Target, the calponin-homology (CH) domain of human dystonin: KVQKKTFTKWINQHLMKVRKHVNDLYEDLRDGHNLISLLEVLSGDTLPREKGRMRFHRLQNVQIALDYLKRRQVKLVNIRNDDITDGNPKLTLGLIWTIILHFQ

Starting design, an 89-residue minibinder: SNAEALILFVIKLIAETDKLTAGIGPDMSKGEMEAIKAAQIAVYKGSGRVLKIVKEDETLRNNPRIRELVAELEDKKEAAQEKFLAAAN

Predicted starting complex, target first:
């Protein structure tokens, strides 16, 4: 879909600065690491992250990103950490759009 | 219907954001860009609310006219996002 391609391109323009790349938008954001890295590049801040590979760690990393956005007063519409960890296309795209609007 | 009117209203808001996006250029002020972003946020929030109303009402969800309008809203919303990113580069 055009939207998936466009948002992926936008993310990768920023992630290349830290030598990271998203190949599949709905799969490669599920563990939260690329989301955290994206927010660090966009903001200049440093965020914590969990290094474990279990679902609990992935949910926590996504939550770290969502909590950061909430602290920046970004309004998240019906988006939960499990929506992203489970690779929900609509909610993943909605999250990225919200990030684009805040930082662009 | 009320749902139909709400969907058509959001489609109209999307069309208005497309007009604003068409004016993006090197001379655009910071305040003008923030107004465009605010309009995009209003569309995003309004779209989310309307789609939730439709999803949660079995009659609306199964109504062929409502389904057609939802598809149009989704297509218009996606096109508007593409236009904004291309213009705001």
């Amino acid at each position: 879909k055009v939207q998936k391609k466009t948002f992926t391109k936008w993310i990768n323009q920023h992630l290349m600065k830290v030598r990271k790349h998203v190949n599949d938008l709905y799969e490669d954001l599920r563990d939260g690491h690329n989301l955290i890295s994206l927010l660090e590049v966009l903001s200049g801040d440093t965020l914590p992250r969990e290094k474990g590979r279990m679902r609990f760690h992935r949910l926590q990393n996504v939550q770290i990103a969502l909590d950061y956005l909430k602290r920046r007063q970004v309004k998240l519409v019906n988006i939960r950490n499990d929506d992203i960890t489970d690779g929900n296309p609509k909610l993943t795209l909605g999250l990225i759009w919200t990030i684009i609007l805040h930082f662009q | 219907s009320n749902a139909e009117a709400l969907i058509l209203f959001v489609i109209k808001l999307i069309a208005e954001t497309d007009k604003l996006t068409a004016g993006i250029g090197p001379d655009m002020s910071k305040g003008e860009m923030e107004a465009i972003k605010a309009a995009q946020i209003a569309v995003y929030k309004g779209s989310g609310r309307v789609l939730k109303i439709v999803k949660e009402d079995e009659t609306l969800r199964n109504n062929p006219r409502i389904r057609e309008l939802v598809a149009e809203l989704e297509d218009k919303k996606e096109a508007a996002q593409e236009k904004f990113l291309a213009a705001a580069n």

The site is a mostly helical surface where the target's Phe7, Trp97, Ile100 and Leu101 form a hydrophobic patch, bordered by polar Gln3, Lys90 and Gln104. The binder covers it with helices 2 and 4. All structures and outcomes here are computed predictions, and none has been checked at the bench.

## Design 1: position 82

The first mutation is glutamate 82 to valine, on helix 4. The glutamate touches the target's Val2 and hydrogen-bonds to its Thr6. Predicted affinity improves greatly, making this the running best.

Val82 sits against the target's Val2 and Gln3, and binder Gln81 now reaches target Phe7. A compact nonpolar group probably suits this spot better than a charge, even at the cost of a hydrogen bond.

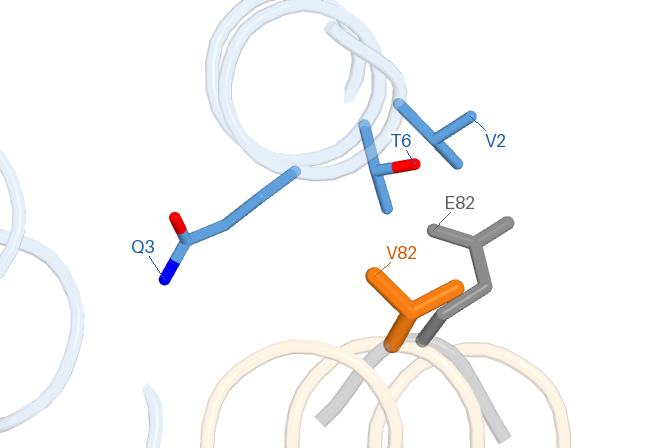
Glutamate 82 to valine near target Val2, Gln3 and Thr6, with the old side chain gray, the new one orange and target residues blue. Dashes in these pictures mark polar contacts in a single prediction; only those that persist from model to model count as bonds in the text.

## Design 2: positions 44 and 74

Tyrosine 44 to glutamine comes with glutamate 74 to aspartate. Tyr44, on helix 2, contacts the target's Val77, Gly94, Trp97 and Thr98, while Glu74, on helix 4, forms a salt bridge with target Lys90. In short, the prediction is much worse.

No reliable binding pose emerges. I suspect the lost ring, but the two mutations can't be separated here.

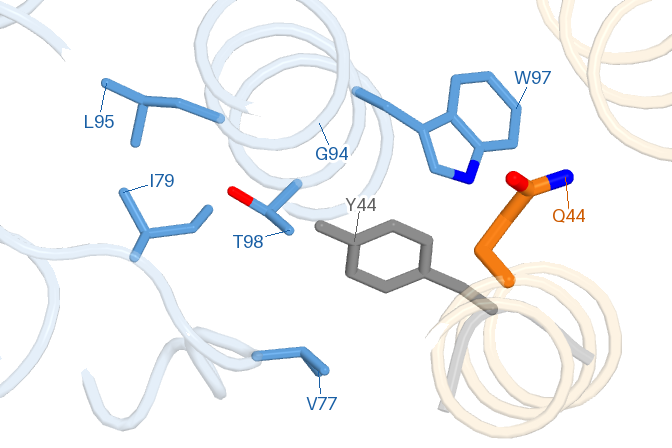
Tyrosine 44 to glutamine, overlaid on the earlier pose, near target Val77, Gly94 and Trp97.

## Design 3: position 40

Glutamine 40 to isoleucine changes a helix 2 residue lying against the target's Trp97 and Leu101. Compared with the running best, it ranks far lower for predicted binding.

Ile40 keeps both partners, but binder Tyr44 loses the target's Val77, Gly94 and Thr98. Branching close to the backbone may disturb how the helix seats.

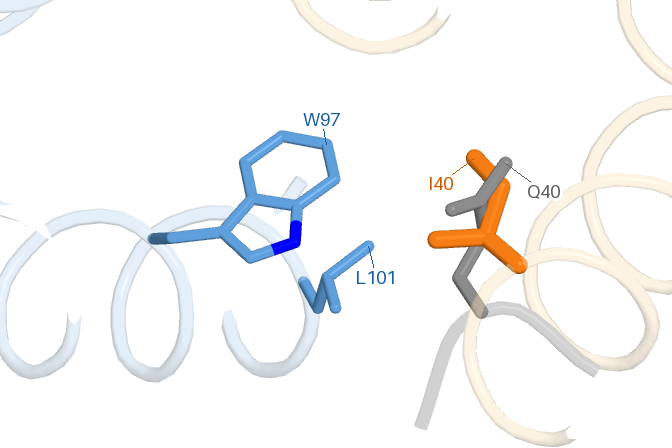
Glutamine 40 to isoleucine beside target Trp97 and Leu101.

## Design 4: position 44

Tyrosine 44 to lysine replaces the ring that meets the target's Val77, Trp97 and Thr98, along with its hydrogen bond to the target's Gly94 backbone. Here the mutation sharply lowers modelled binding.

The binder can't be placed with confidence. A flexible, charged chain is probably a poor substitute for a flat ring on this largely nonpolar surface.

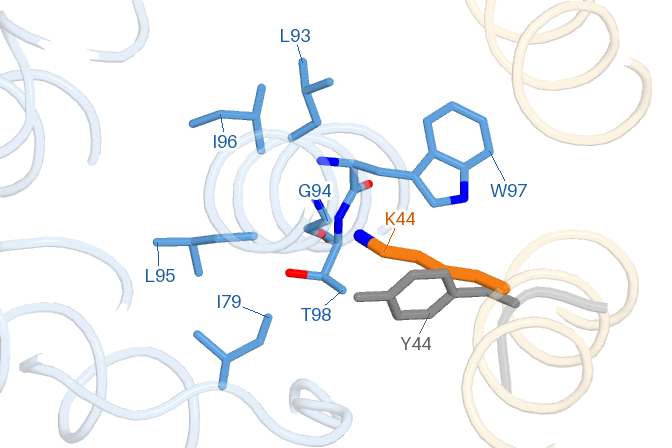
Tyrosine 44 to lysine, overlaid on the earlier pose, near target Gly94, Trp97 and Thr98.

## Design 5: position 81

Next is glutamine 81 to isoleucine, on helix 4. Gln81 hydrogen-bonds to the target's Gln3 and rests on its Phe7 and Trp97. When this enters the running best, predicted binding is greatly weakened.

The resulting pose is uncertain. Isoleucine can't make the side-chain hydrogen bond, which may be part of the cost.

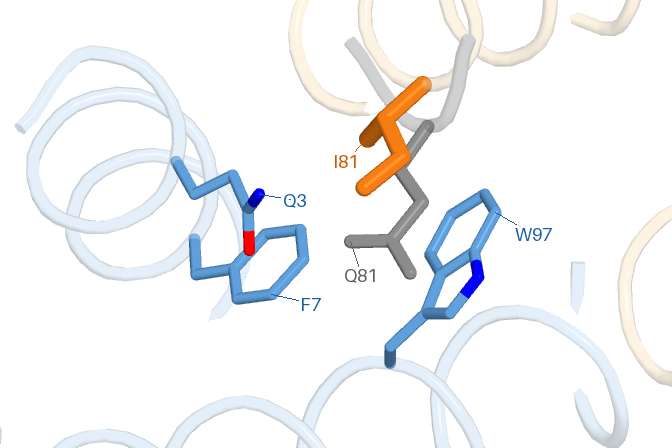
Glutamine 81 to isoleucine near target Gln3, Phe7 and Trp97.

## Design 6: position 41

Isoleucine 41 to methionine alters a helix 2 residue that only grazes target Leu101. Introducing it raises predicted affinity, and Met41 joins Val82 in the running best.

Methionine contacts both Thr98 and Leu101 on the target. Its longer, unbranched chain plausibly fills space that isoleucine leaves open.

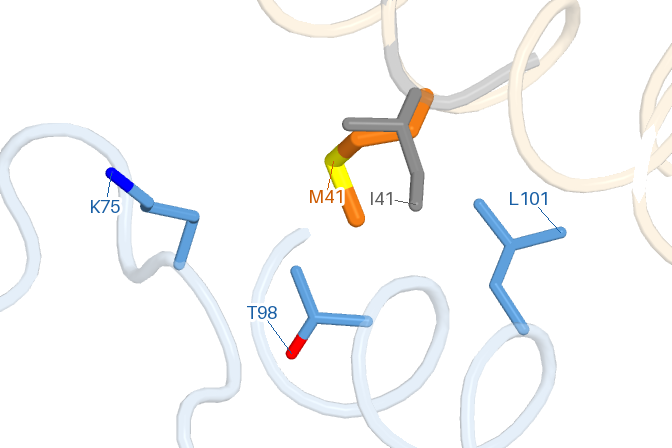
Isoleucine 41 to methionine near target Lys75, Thr98 and Leu101.

## Design 7: position 37

Lysine 37 to valine is also on helix 2. The lysine lies along target Leu101 and hydrogen-bonds to the target backbone at Leu101 and Gln104. Expected affinity is heavily reduced.

There is no dependable pose to inspect. Valine has neither the reach nor the amine to engage those backbone carbonyls, which likely explains the drop.

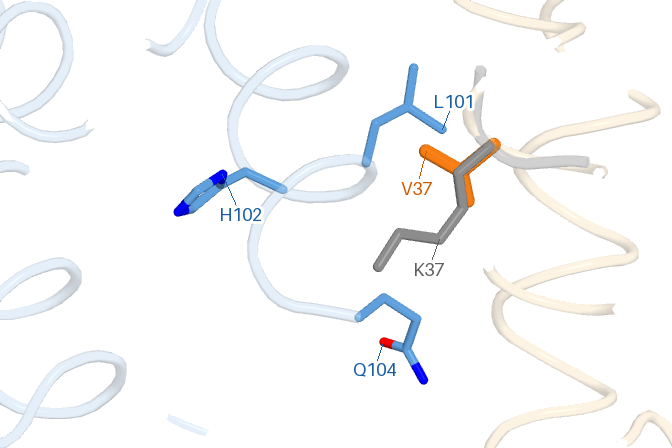
Lysine 37 to valine, overlaid on the earlier pose, near target Leu101, His102 and Gln104.

## Design 8: positions 84 and 89

This design pairs phenylalanine 84 to tyrosine with asparagine 89 to glutamine. Phe84, on helix 4, covers the target's Trp97 and Leu101, and Asn89, at the binder's tail, hydrogen-bonds to target Gln13 and touches Gln104. I'd sum up the computed result as far worse.

Tyr84 keeps only target Trp97, Gln89 merely brushes the target's Trp10 and Gln13, and binder Ala88 loses its backbone hydrogen bond to target Gln104. The added hydroxyl, the longer amide or both could be responsible.

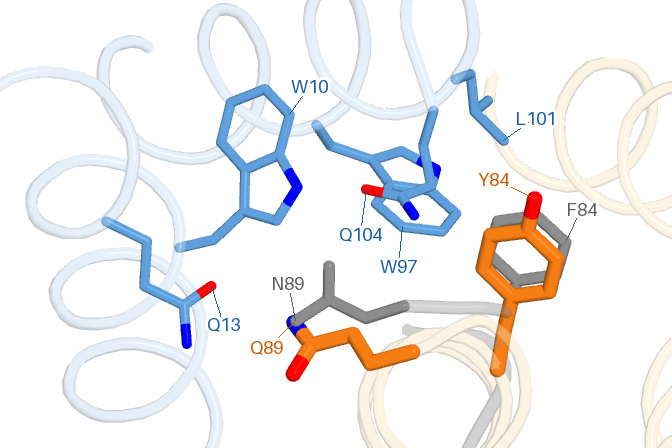
Phenylalanine 84 to tyrosine and asparagine 89 to glutamine near target Trp10, Gln13, Trp97 and Leu101.

## Design 9: positions 52 and 85

Lysine 52 to asparagine accompanies leucine 85 to serine. Lys52, on helix 2, hardly meets target Asn78, whereas Leu85, on helix 4, nestles among the target's Thr6, Phe7, Trp10 and Ile100. Against the running best, the pair ranks much lower for predicted binding.

No convincing complex forms in the model. A small polar serine in a hydrophobic cluster is the likelier cause, though it isn't tested alone.

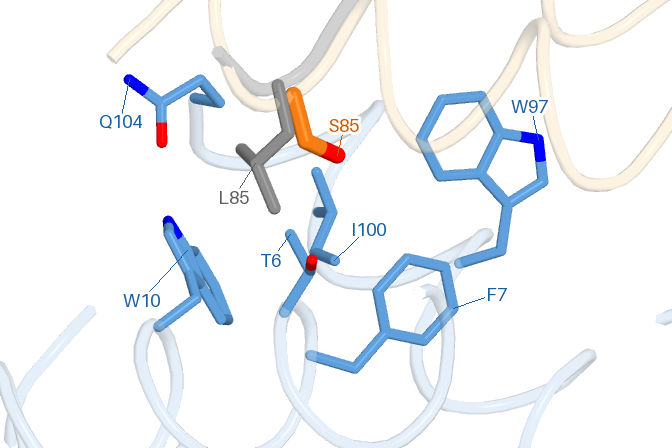
Leucine 85 to serine, overlaid on the earlier pose, near target Phe7, Trp10 and Ile100.

## Design 10: position 85

Leucine 85 to valine shortens the side chain facing the target's Thr6, Phe7, Trp10 and Ile100. Here modelled binding holds about steady, and the running best keeps leucine.

Valine retains all four partners, suggesting that this position allows some latitude in size if the residue stays nonpolar.

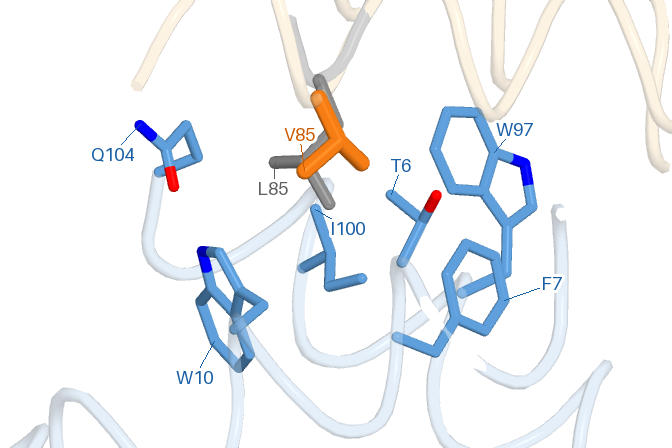
Leucine 85 to valine among target Thr6, Phe7, Trp10 and Ile100.

## Design 11: position 74

Glutamate 74 to methionine swaps out the acid paired with target Lys90. With it in place, predicted binding is essentially unchanged, so Glu74 stays.

Met74 makes no lasting target contact, but binder Leu51 now touches target Lys90, and binder Glu78 pairs with target Lys1. Either the original salt bridge is worth little or these contacts compensate.

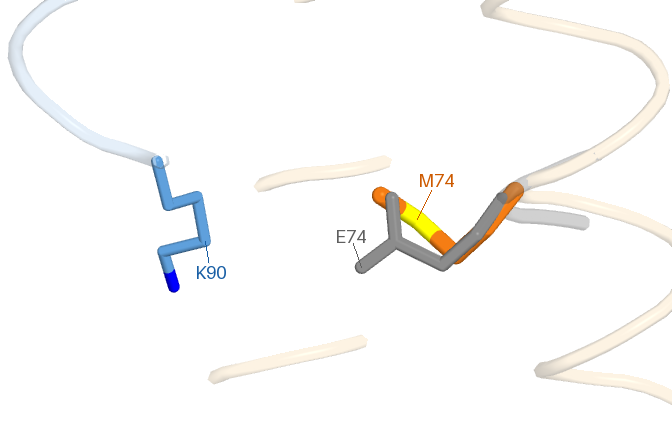
Glutamate 74 to methionine near target Lys90.

## Design 12: position 81

Glutamine 81 to serine puts a smaller polar residue against the target's Gln3, Phe7 and Trp97. Introducing it lowers predicted affinity substantially.

Serine keeps those partners and the hydrogen bond, so local contacts don't explain the result. Elsewhere, the binder's Tyr44, Ala88 and Asn89 lose interactions with the target's Thr98, Gln104 and Gln13, respectively, perhaps because the binder shifts around the shorter residue.

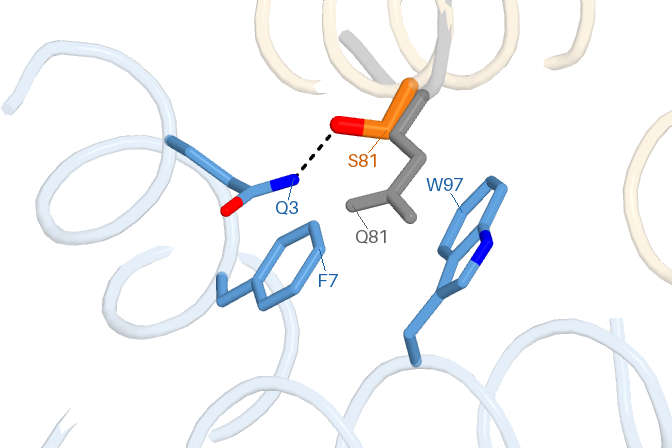
Glutamine 81 to serine near target Gln3, Phe7 and Trp97.

## Design 13: positions 40 and 44

Glutamine 40 to valine is combined with tyrosine 44 to tryptophan. Both original residues touch target Trp97, with Gln40 also on the target's Leu101 and Tyr44 on its Val77, Gly94 and Thr98. Computed affinity falls steeply.

The binder's placement is unresolved. Valine branches like the isoleucine in design 3, and tryptophan may be too bulky, but neither can be singled out.

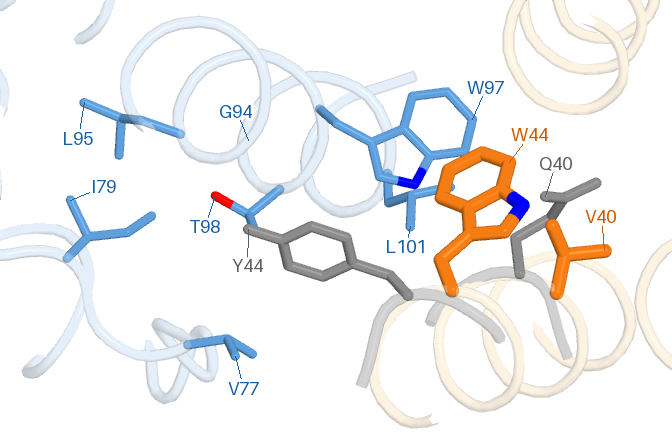
Glutamine 40 to valine and tyrosine 44 to tryptophan, overlaid on the earlier pose, near target Val77, Trp97 and Leu101.

## Design 14: position 81

Glutamine 81 to isoleucine returns, now with Met41 present. The glutamine still contacts the target's Gln3, Phe7 and Trp97. Put briefly, predicted binding is much worse.

This time there is a pose, with Ile81 touching all three but making no hydrogen bond. Binder Tyr44 loses the target's Val77 and Thr98, and the salt bridge to target Lys90 breaks. As with serine, the disturbance seems to spread.

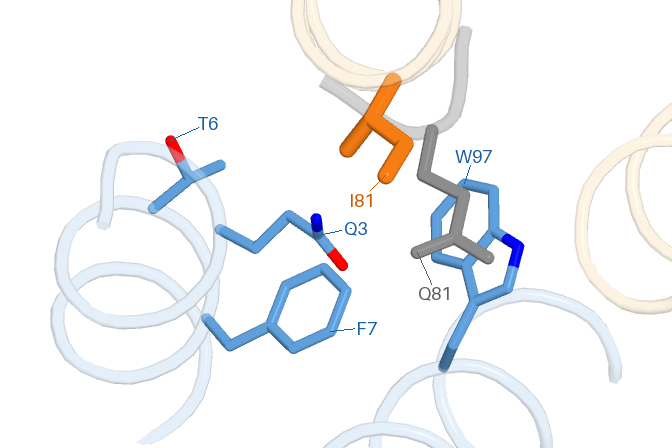
Glutamine 81 to isoleucine near target Gln3, Thr6, Phe7 and Trp97.

## Design 15: positions 44 and 51

Tyrosine 44 to histidine comes with leucine 51 to aspartate, both on helix 2. Tyr44 contacts the target's Val77, Gly94, Trp97 and Thr98, while Leu51 has no consistent partner. The pair ranks above the running best for predicted binding, and both mutations carry forward.

His44 keeps the first three contacts and hydrogen-bonds to target Thr98. Asp51 forms a salt bridge with target Lys90, and the binder's Gly48 and Glu78 gain polar links to the target's Asn78 and Lys1, although the hydrogen bond to target Gln13 goes. The smaller polar ring, the new charge or both may be helping.

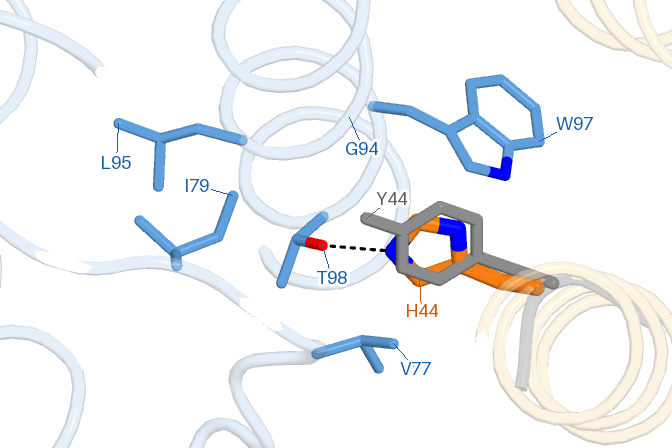
Tyrosine 44 to histidine near target Val77, Gly94, Trp97 and Thr98.

## Design 16: position 81

Glutamine 81 to tyrosine places a ring where the amide bonds to the target's Gln3 beside its Phe7 and Trp97. Here the mutation lowers expected binding by a wide margin.

Tyr81 touches all three without the hydrogen bond. Binder Glu78 gains contacts, but the binder's Lys45, Val82 and Leu85 lose the target's Lys75, Val2 and Thr6, respectively. The extra bulk probably shifts the interface.

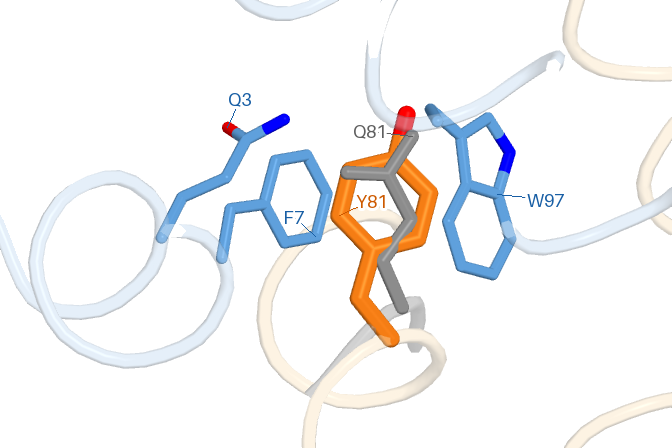
Glutamine 81 to tyrosine near target Gln3, Phe7 and Trp97.

## What the predictions favor

The overall best is design 15, with far stronger predicted binding than the start and a confidently modelled interface. It carries Met41, His44, Asp51 and Val82: SNAEALILFVIKLIAETDKLTAGIGPDMSKGEMEAIKAAQMAVHKGSGRVDKIVKEDETLRNNPRIRELVAELEDKKEAAQVKFLAAAN

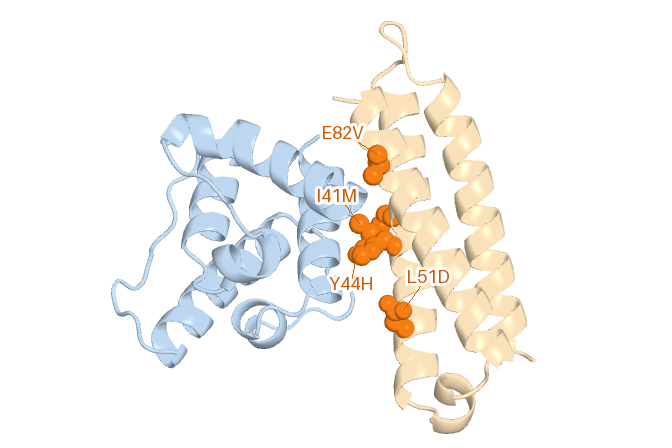
The whole final complex, with the target pale blue, the binder pale orange and side chains that differ from the start as orange spheres.

The predictions favor a binder that surrounds target Trp97 with Gln40, Gln81, Phe84 and a modestly sized ring at 44. Around that core, they prefer a long nonpolar chain at binder position 41, a compact one at 82, and leucine or valine at 85. At the edges, they favor Lys37 reaching the target backbone and, tested only together with His44, Asp51 facing target Lys90. Binder position 74 appears more forgiving.

They argue against isoleucine at 40, valine at 37, lysine at 44 and probably a small polar residue at 85. Binder Gln81 is best left alone: smaller, branched and aromatic replacements all weaken predicted binding greatly, suggesting that this spot needs both glutamine's shape and its hydrogen bond.